Mutating a minibinder against a Cohnella endonuclease

The target was an endonuclease from Cohnella.

Target sequence: MPEVKVMLYNMHHGVGSDGKPNLERIVDLVRETGADLIGFNEVDRFFSRRSGYADQFGWFCEQLQLQCAFGASITRKKGDVIREYGNALFSRFPILSHRNHGLRSRRLAVSEPRALLEAEIDLGNTGTAKIFLTHLSVVPLLRRIQSSLIAERLKRESGSVILMGDMNMTPGSGTWRGFSEILTDTVRAVRDTPLFTFPSIVPLTQKDYIFTSSSIRIENVAALSDYRYTSDHLPLLATLRL

Starting binder: GDDLYLEYDADMFYDYDDDDTPAEASEKMVKKFLEMVKKILKFGKKNPLITPKETLELLPGLLEDFVRKYRDMVNAYQ

Here is the predicted structure of the unmutated complex.
Amino acid sequence: MPEVKVMLYNMHHGVGSDGKPNLERIVDLVRETGADLIGFNEVDRFFSRRSGYADQFGWFCEQLQLQCAFGASITRKKGDVIREYGNALFSRFPILSHRNHGLRSRRLAVSEPRALLEAEIDLGNTGTAKIFLTHLSVVPLLRRIQSSLIAERLKRESGSVILMGDMNMTPGSGTWRGFSEILTDTVRAVRDTPLFTFPSIVPLTQKDYIFTSSSIRIENVAALSDYRYTSDHLPLLATLRL
Amino acid sequence: GDDLYLEYDADMFYDYDDDDTPAEASEKMVKKFLEMVKKILKFGKKNPLITPKETLELLPGLLEDFVRKYRDMVNAYQ
Repeated sequence: MPEVKVMLYNMHHGVGSDGKPNLERIVDLVRETGADLIGFNEVDRFFSRRSGYADQFGWFCEQLQLQCAFGASITRKKGDVIREYGNALFSRFPILSHRNHGLRSRRLAVSEPRALLEAEIDLGNTGTAKIFLTHLSVVPLLRRIQSSLIAERLKRESGSVILMGDMNMTPGSGTWRGFSEILTDTVRAVRDTPLFTFPSIVPLTQKDYIFTSSSIRIENVAALSDYRYTSDHLPLLATLRL
Repeated sequence: GDDLYLEYDADMFYDYDDDDTPAEASEKMVKKFLEMVKKILKFGKKNPLITPKETLELLPGLLEDFVRKYRDMVNAYQ
């Protein structure tokens, strides 16, 4: 079973402790870790002044030279310009297909819309895996709705699955328990205590998670504390056997 | 059933124009945030979905998120 390094990183549209967007240090981080599969939350595409209206997704596609997929959480049209913000997946493995799901409920939309980016990757002789990347609401009511939609989607899967994202939850919470009925929390599989990921300067909570189906062996998981200045989250890196 | 709607305005936290001064951008963002809070409280009076207990669980997260976005706005004008 080949080793696969999976990175999850809420990159905060490139803004670190210096208050300025800088994508080069994030590319350096990805290269230094040797990640094979990367999920970014908070990626801007022409989105706003906060990121200098950069196409961060397109730039990472060029720099990383990996297969890439984007899933917008927010799409705004300003004349002929489409401004987007969302989730991005980068893969050393071929991406056979990808699809973006809105996690919208018509009951209460008091916070930022969220999405689930789904991709199928080709692992060659070991088959395929389904990758799900999301960023859940800070509002518990909305997070419960969003996680329920994700859980319902996951129940249709029978193969190798990776679900990752900034879940904005704590270990043992209702949302965590809901996902844990279907998948394995990689951190809980290898240790008894959380890996704190937020805030990156002085980590006090775990907001970022990588869950896997039982078919995937979990070798190691780490919060990369050497990279505390490149975002307001730490990267989470899992070493898996697919 | 009755679906109850509070539509998220994507421009609430991200539409600070290049022509705005920092003070103008700040005023727009704070005003929109306060209007959102007022709408949530009014919505909760009409609907059991938003109880005082749920409001307590809701506001700290929204405030933290607002401060994070407000910092992004301030940084964008530096």

All structures and outcomes here came from computational prediction, and real binding may differ.

Where Y8F/L62V was made, the binder's predicted affinity was essentially preserved. Its loop residue Tyr8 had shared a backbone hydrogen bond with target Ala109 and packed against Ser111, Glu112 and Pro113, whereas phenylalanine only grazed Ala109 and Val110. In the binder's third helix, the shorter Val62 nearly lost touch with target Val139. New contacts, including a backbone bond from binder Leu6 to target Arg107, may have compensated. The starting design remained the template.

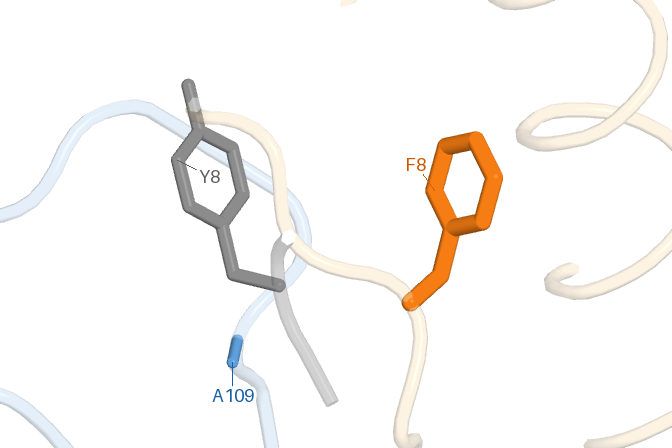
Y8F near target Ala109, with the old binder laid onto the new pose, the old side chain gray, the new one orange and target residues blue. In every panel, a dashed line is a polar contact in that particular model; a bond that most other predictions lack is treated as absent in the text.

The candidate carrying E54P/R68K was predicted to bind less well than the template. Arg68, in the binder's third helix, had hydrogen-bonded to and packed against target His12 while forming salt bridges with Glu42 and Asp232. Lysine kept only the Glu42 bridge, plausibly because a single amine cannot span as many partners as a broad guanidinium group. Binder position 54 hardly met the target either way, but proline could also have strained that helix.

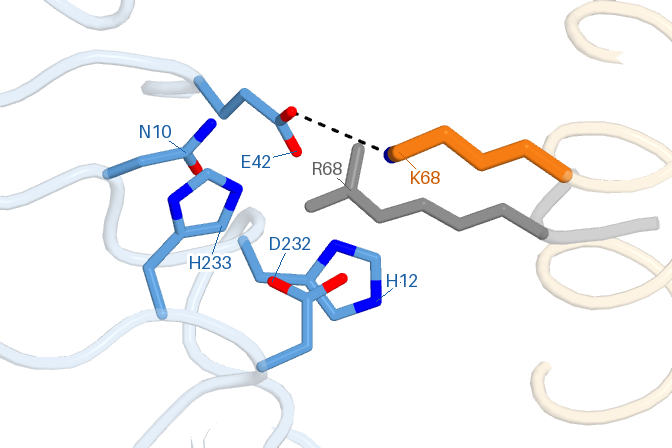
R68K among target Asn10, His12, Glu42, Asp232 and His233.

When D11Q/F43A/D65P/D72S was modeled, the complex was severely destabilized, and no pose could be trusted. In the template, binder Asp11 had paired with target Arg76, and binder Asp72 had hydrogen-bonded to target His12 and His13. The mutations removed both carboxylates, put a proline within the third helix and stripped an aromatic ring from the second. Any of these could have been responsible.

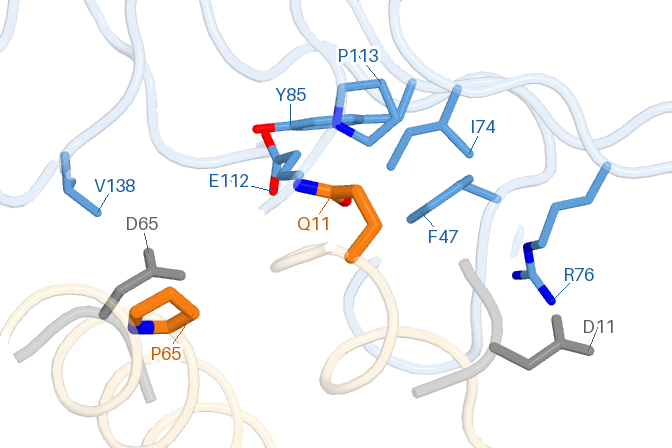
D11Q and D65P laid onto the earlier design's pose, near target residues including Arg76, Glu112 and Val138.

With L4I/I50W/E54M/E57K, predicted affinity slipped. The binder's loop residue Ile50 had rested on target Leu108, and the bulkier tryptophan lay against Ala109 instead. Binder Ile4 and Lys57 made only glancing contacts, and Met54 made no steady one. These modest differences did not identify a cause.

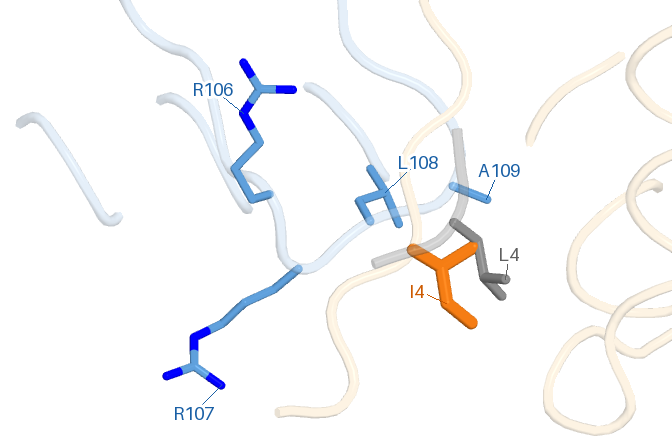
L4I beside target Arg106, Arg107, Leu108 and Ala109.

The candidate with E7T/Y16W/D72E/Y77E fell far short of the template in predicted binding and could not be placed with confidence. Binder Glu7 had formed a salt bridge with target Arg104, which threonine could not replace, and binder Tyr16 and Tyr77 had both leaned on target Arg49. Glutamate at binder position 72 kept the charge but added length, possibly too much for the target histidines, though its effect was not isolated.

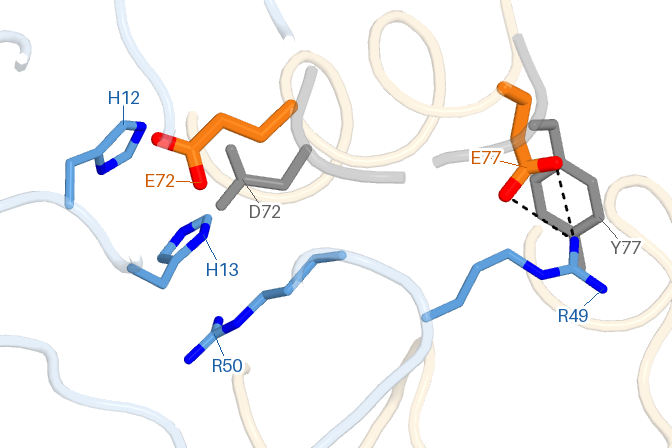
D72E and Y77E with target His12, His13, Arg49 and Arg50.

Modeling Y14M/R68H/D72S/A76K greatly weakened the complex and left its geometry uncertain. Tyr14, in the binder's first helix, had packed on target Phe47 and Arg50 and hydrogen-bonded to Glu112. The candidate replaced it along with both binder residues that bonded to target His12. It also put lysine where binder Ala76 had touched target Arg49, inviting charge repulsion.

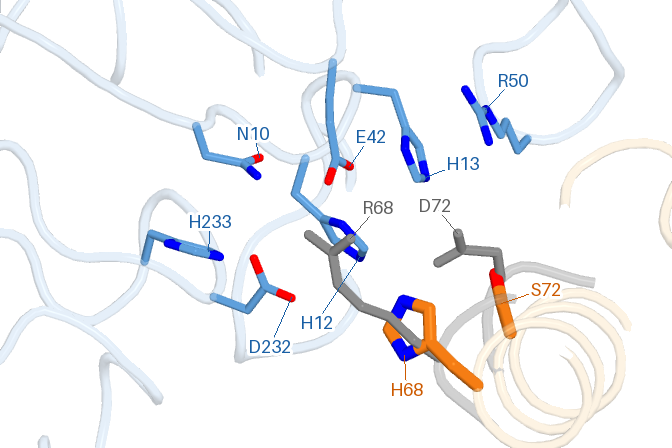
R68H and D72S near target residues including His12, His13, Glu42 and Asp232.

Where Y14W/A76D was made, predicted affinity dropped sharply, again without a reliable pose. Tryptophan may have been too large for the space binder Tyr14 occupied by target Phe47 and Arg50. Aspartate might seem a natural partner for target Arg49, but it is a poorer helix former than the binder alanine it replaced. The two effects could not be separated.

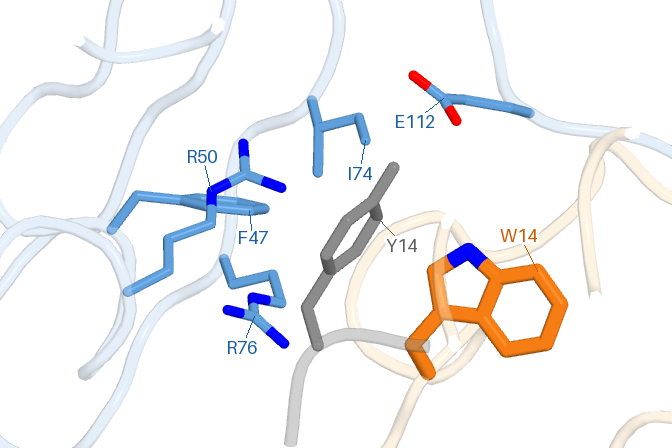
Y14W near target Phe47, Arg50, Ile74, Arg76 and Glu112.

The candidate bearing Y16Q/A76E was expected to underperform the template. Glutamine in the binder's loop only brushed target Arg49, where Tyr16 had packed. Binder Glu76 lay against target Arg49 and Arg50 without forming a salt bridge, and the backbone bond from that position to Arg49 disappeared. Binder Asp72 also let go of target His13. An acid placed beside arginines had evidently not been enough to make an ion pair.

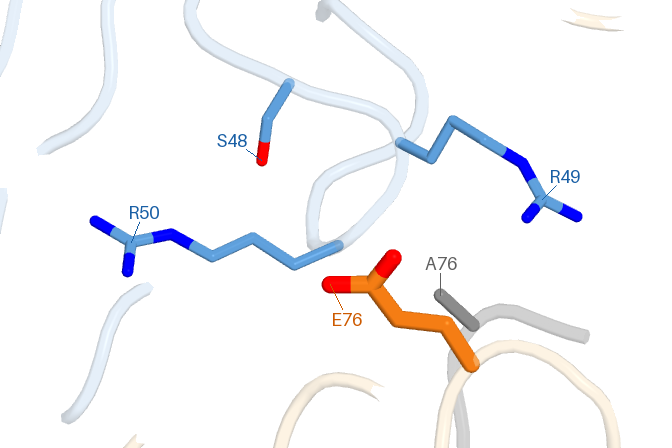
A76E beside target Ser48, Arg49 and Arg50.

When A10L/A76V was modeled, the complex was stabilized, and this candidate became the template. Binder Val76 gave up the backbone bond to target Arg49 but packed on both Arg49 and Arg50, whose long aliphatic stems can suit a small nonpolar neighbor. Leu10, in the binder's first helix, lost the contact alanine had made with target Arg76. Elsewhere, binder Glu54 gained a salt bridge and Leu49 a backbone hydrogen bond, both with target Arg144. The benefit may therefore have come partly from a subtle reseating of the binder.

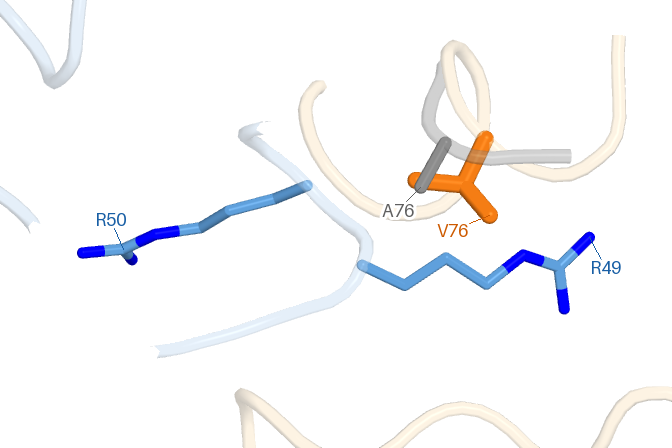
A76V with target Arg49 and Arg50.

With E54D/V76A, computed affinity declined relative to the new template. Binder Asp54 kept both the packing on target Leu141 and the bridge to Arg144, while Ala76 reached Arg49 but no longer Arg50. Binder Leu49 lost its bond to target Arg144, and binder Asp65 came close to the like-charged target Glu112. Several small penalties may have accumulated.

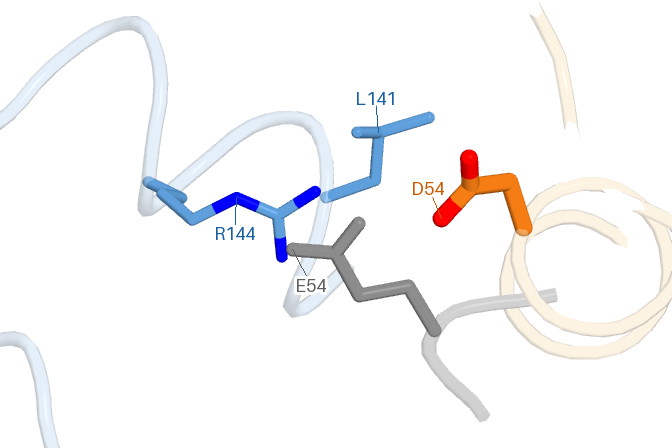
E54D beside target Leu141 and Arg144.

The candidate carrying L6I/Y16W/E64W/D72N was predicted to bind far more poorly than the template, with no dependable placement. Binder Leu6 had made backbone bonds with target Ala109 and Ser111, and Tyr16 had packed on target Arg50. In the third helix, binder Glu64 and Asp72 had formed salt bridges with target Lys207 and Arg50, respectively. Neutralizing both acids was a plausible cause, although the two loop mutations could have contributed.

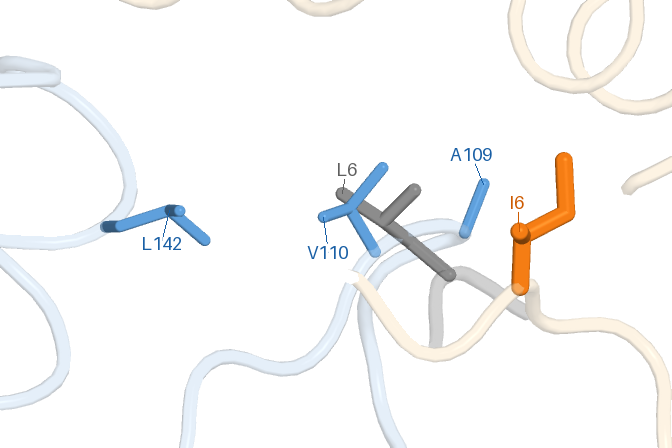
L6I near target Ala109, Val110 and Leu142.

When L6F/Y16D/R68N/N75M was modeled, the complex was strongly destabilized and the binder shifted. Its Phe6 kept the backbone bonds to target Ala109 and Ser111 but lost the packing on Leu142. Binder Asp16 traded target Arg50 for Lys78 and Arg83, and Met75 scarcely reached target Gly19, where asparagine had packed. The most conspicuous loss was at binder position 68, where the short, neutral asparagine kept none of arginine's contacts with target His12, Glu42, Phe198 and Asp232.

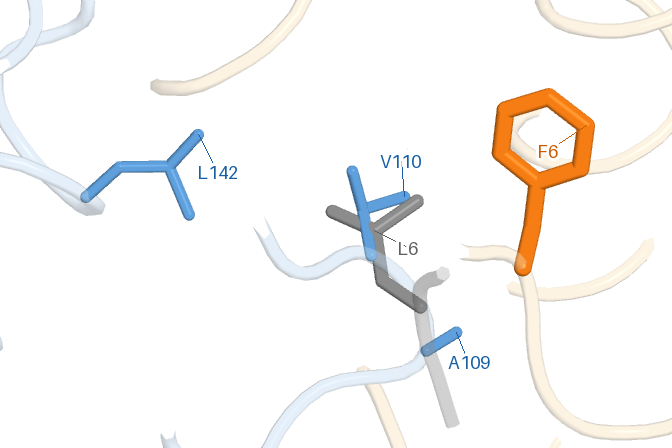
L6F near target Ala109, Val110 and Leu142.

Where E7D/L58M/P60A/V76A was made, predicted affinity climbed, and all four mutations were carried into the template. Binder Asp7 formed a salt bridge with target Arg104, which Glu7 had not done in the preceding template. The flexible binder Met58 settled onto target Val139, which leucine had only skimmed. Binder position 60 made no steady target contact, so replacing proline may have helped by regularizing the third helix. Binder Ala76 now reached both target Arg49 and Arg50, suggesting that valine was dispensable there. No single mutation could be credited.

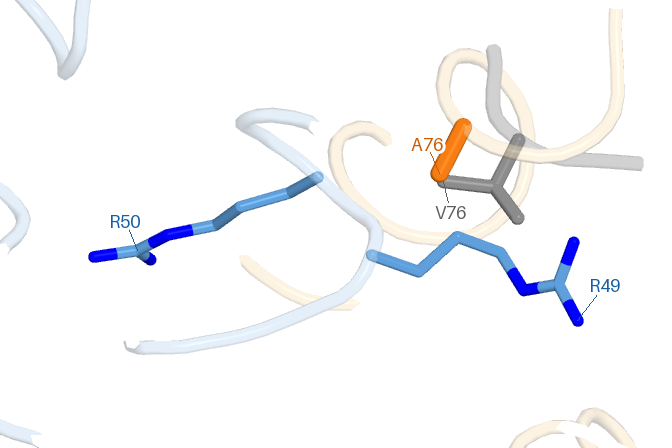
V76A with target Arg49 and Arg50.

The candidate with D9Y/Y14Q roughly matched the template in predicted binding and was not adopted. Binder Gln14 packed on target Arg76 but gave up tyrosine's hydrogen bonds and its packing on Phe47 and Arg50. Meanwhile, Tyr9 in the binder's loop covered target Ile74 and Pro113, a nonpolar surface that aspartate had largely left alone. One aromatic contact may have offset the loss of another.

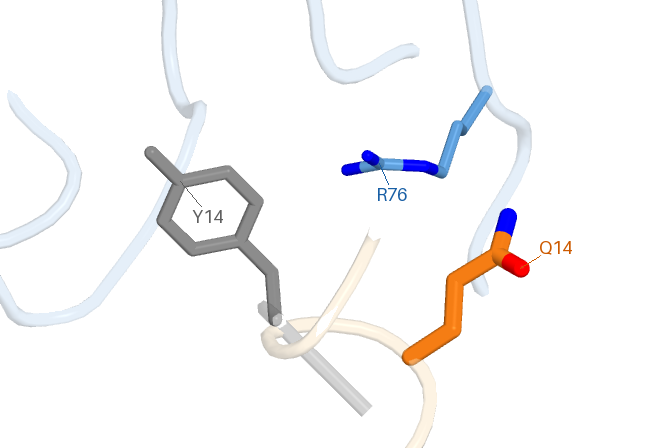
Y14Q beside target Arg76, with the old binder laid onto the new pose.

When N47D/Q78E was modeled, the complex became less stable. Both mutations added negative charge to binder loops, and neither found a steady target partner. Binder Phe43 lost its packing on target Val110 and binder Asp72 its packing on target Arg50, while binder Leu10 gained contacts. The mutated residues' own contacts offered little explanation.

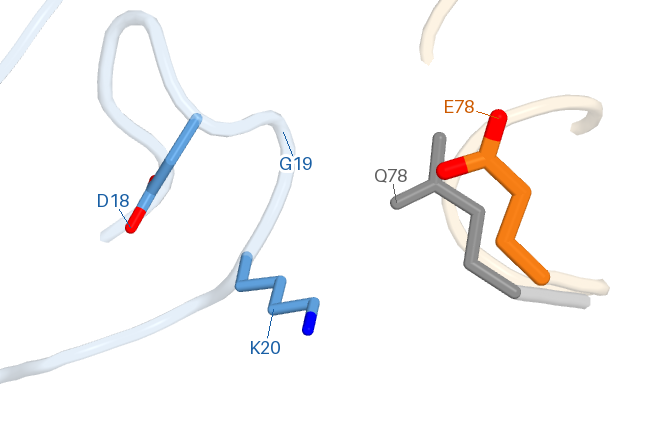
Q78E near target Asp18, Gly19 and Lys20.

With K31E/M58L, predicted affinity held about level, and the template was retained. Position 31, in the binder's second helix, stayed clear of the target with either charge. Binder Leu58 packed on target Val139 as methionine had, suggesting that either hydrophobic side chain could serve.

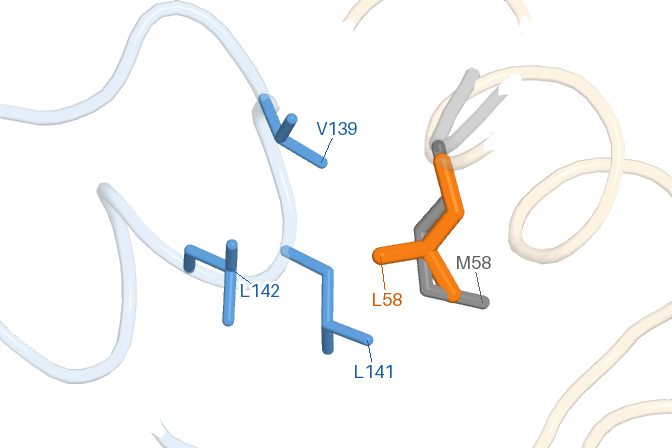
M58L beside target Val139, Leu141 and Leu142.

The best design overall was the E7D/L58M/P60A/V76A candidate, which differed from the start by E7D/A10L/L58M/P60A. It had a confidently modeled interface and was predicted to bind far better than the starting binder.

Final binder: GDDLYLDYDLDMFYDYDDDDTPAEASEKMVKKFLEMVKKILKFGKKNPLITPKETLEMLAGLLEDFVRKYRDMVNAYQ

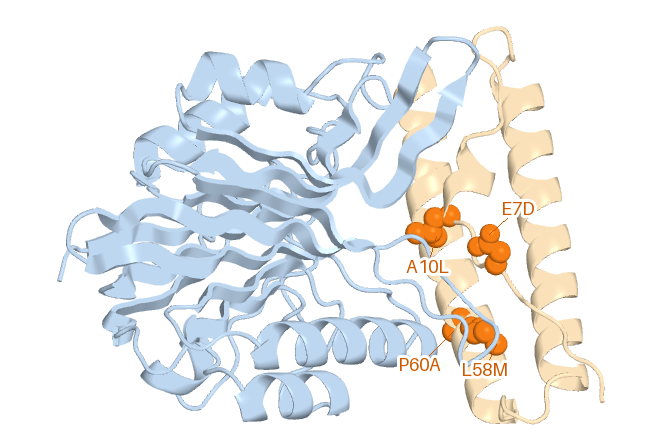
The final complex, with the target pale blue, the binder pale orange and side chains that differ from the start as orange spheres.

The predictions favored a binder whose third helix presented Arg68 to target His12, Glu42 and Asp232, and Asp72 to target His12, His13 and Arg50. Every candidate that replaced either residue fared worse, even with a conservative substitution, although neither was mutated alone. Around this pair, the best model placed acids at binder positions 7, 11, 54 and 64, opposite target Arg104, Arg76, Arg144 and Lys207.

The favored packing put leucine or methionine at binder position 58 against target Val139, and alanine or valine at 76 against target Arg49 and Arg50. Binder Leu6 and Tyr8 paired through their backbones with the target's Ala109 to Ser111 loop. Binder Tyr14 lay on target Phe47 and Arg50, though glutamine was tolerated there when accompanied by Tyr9. With the caveat that mutations always came in groups, the predictions argued against charged residues at binder position 76, replacing Tyr16, prolines in the third helix, and extra acids with no partner on the target.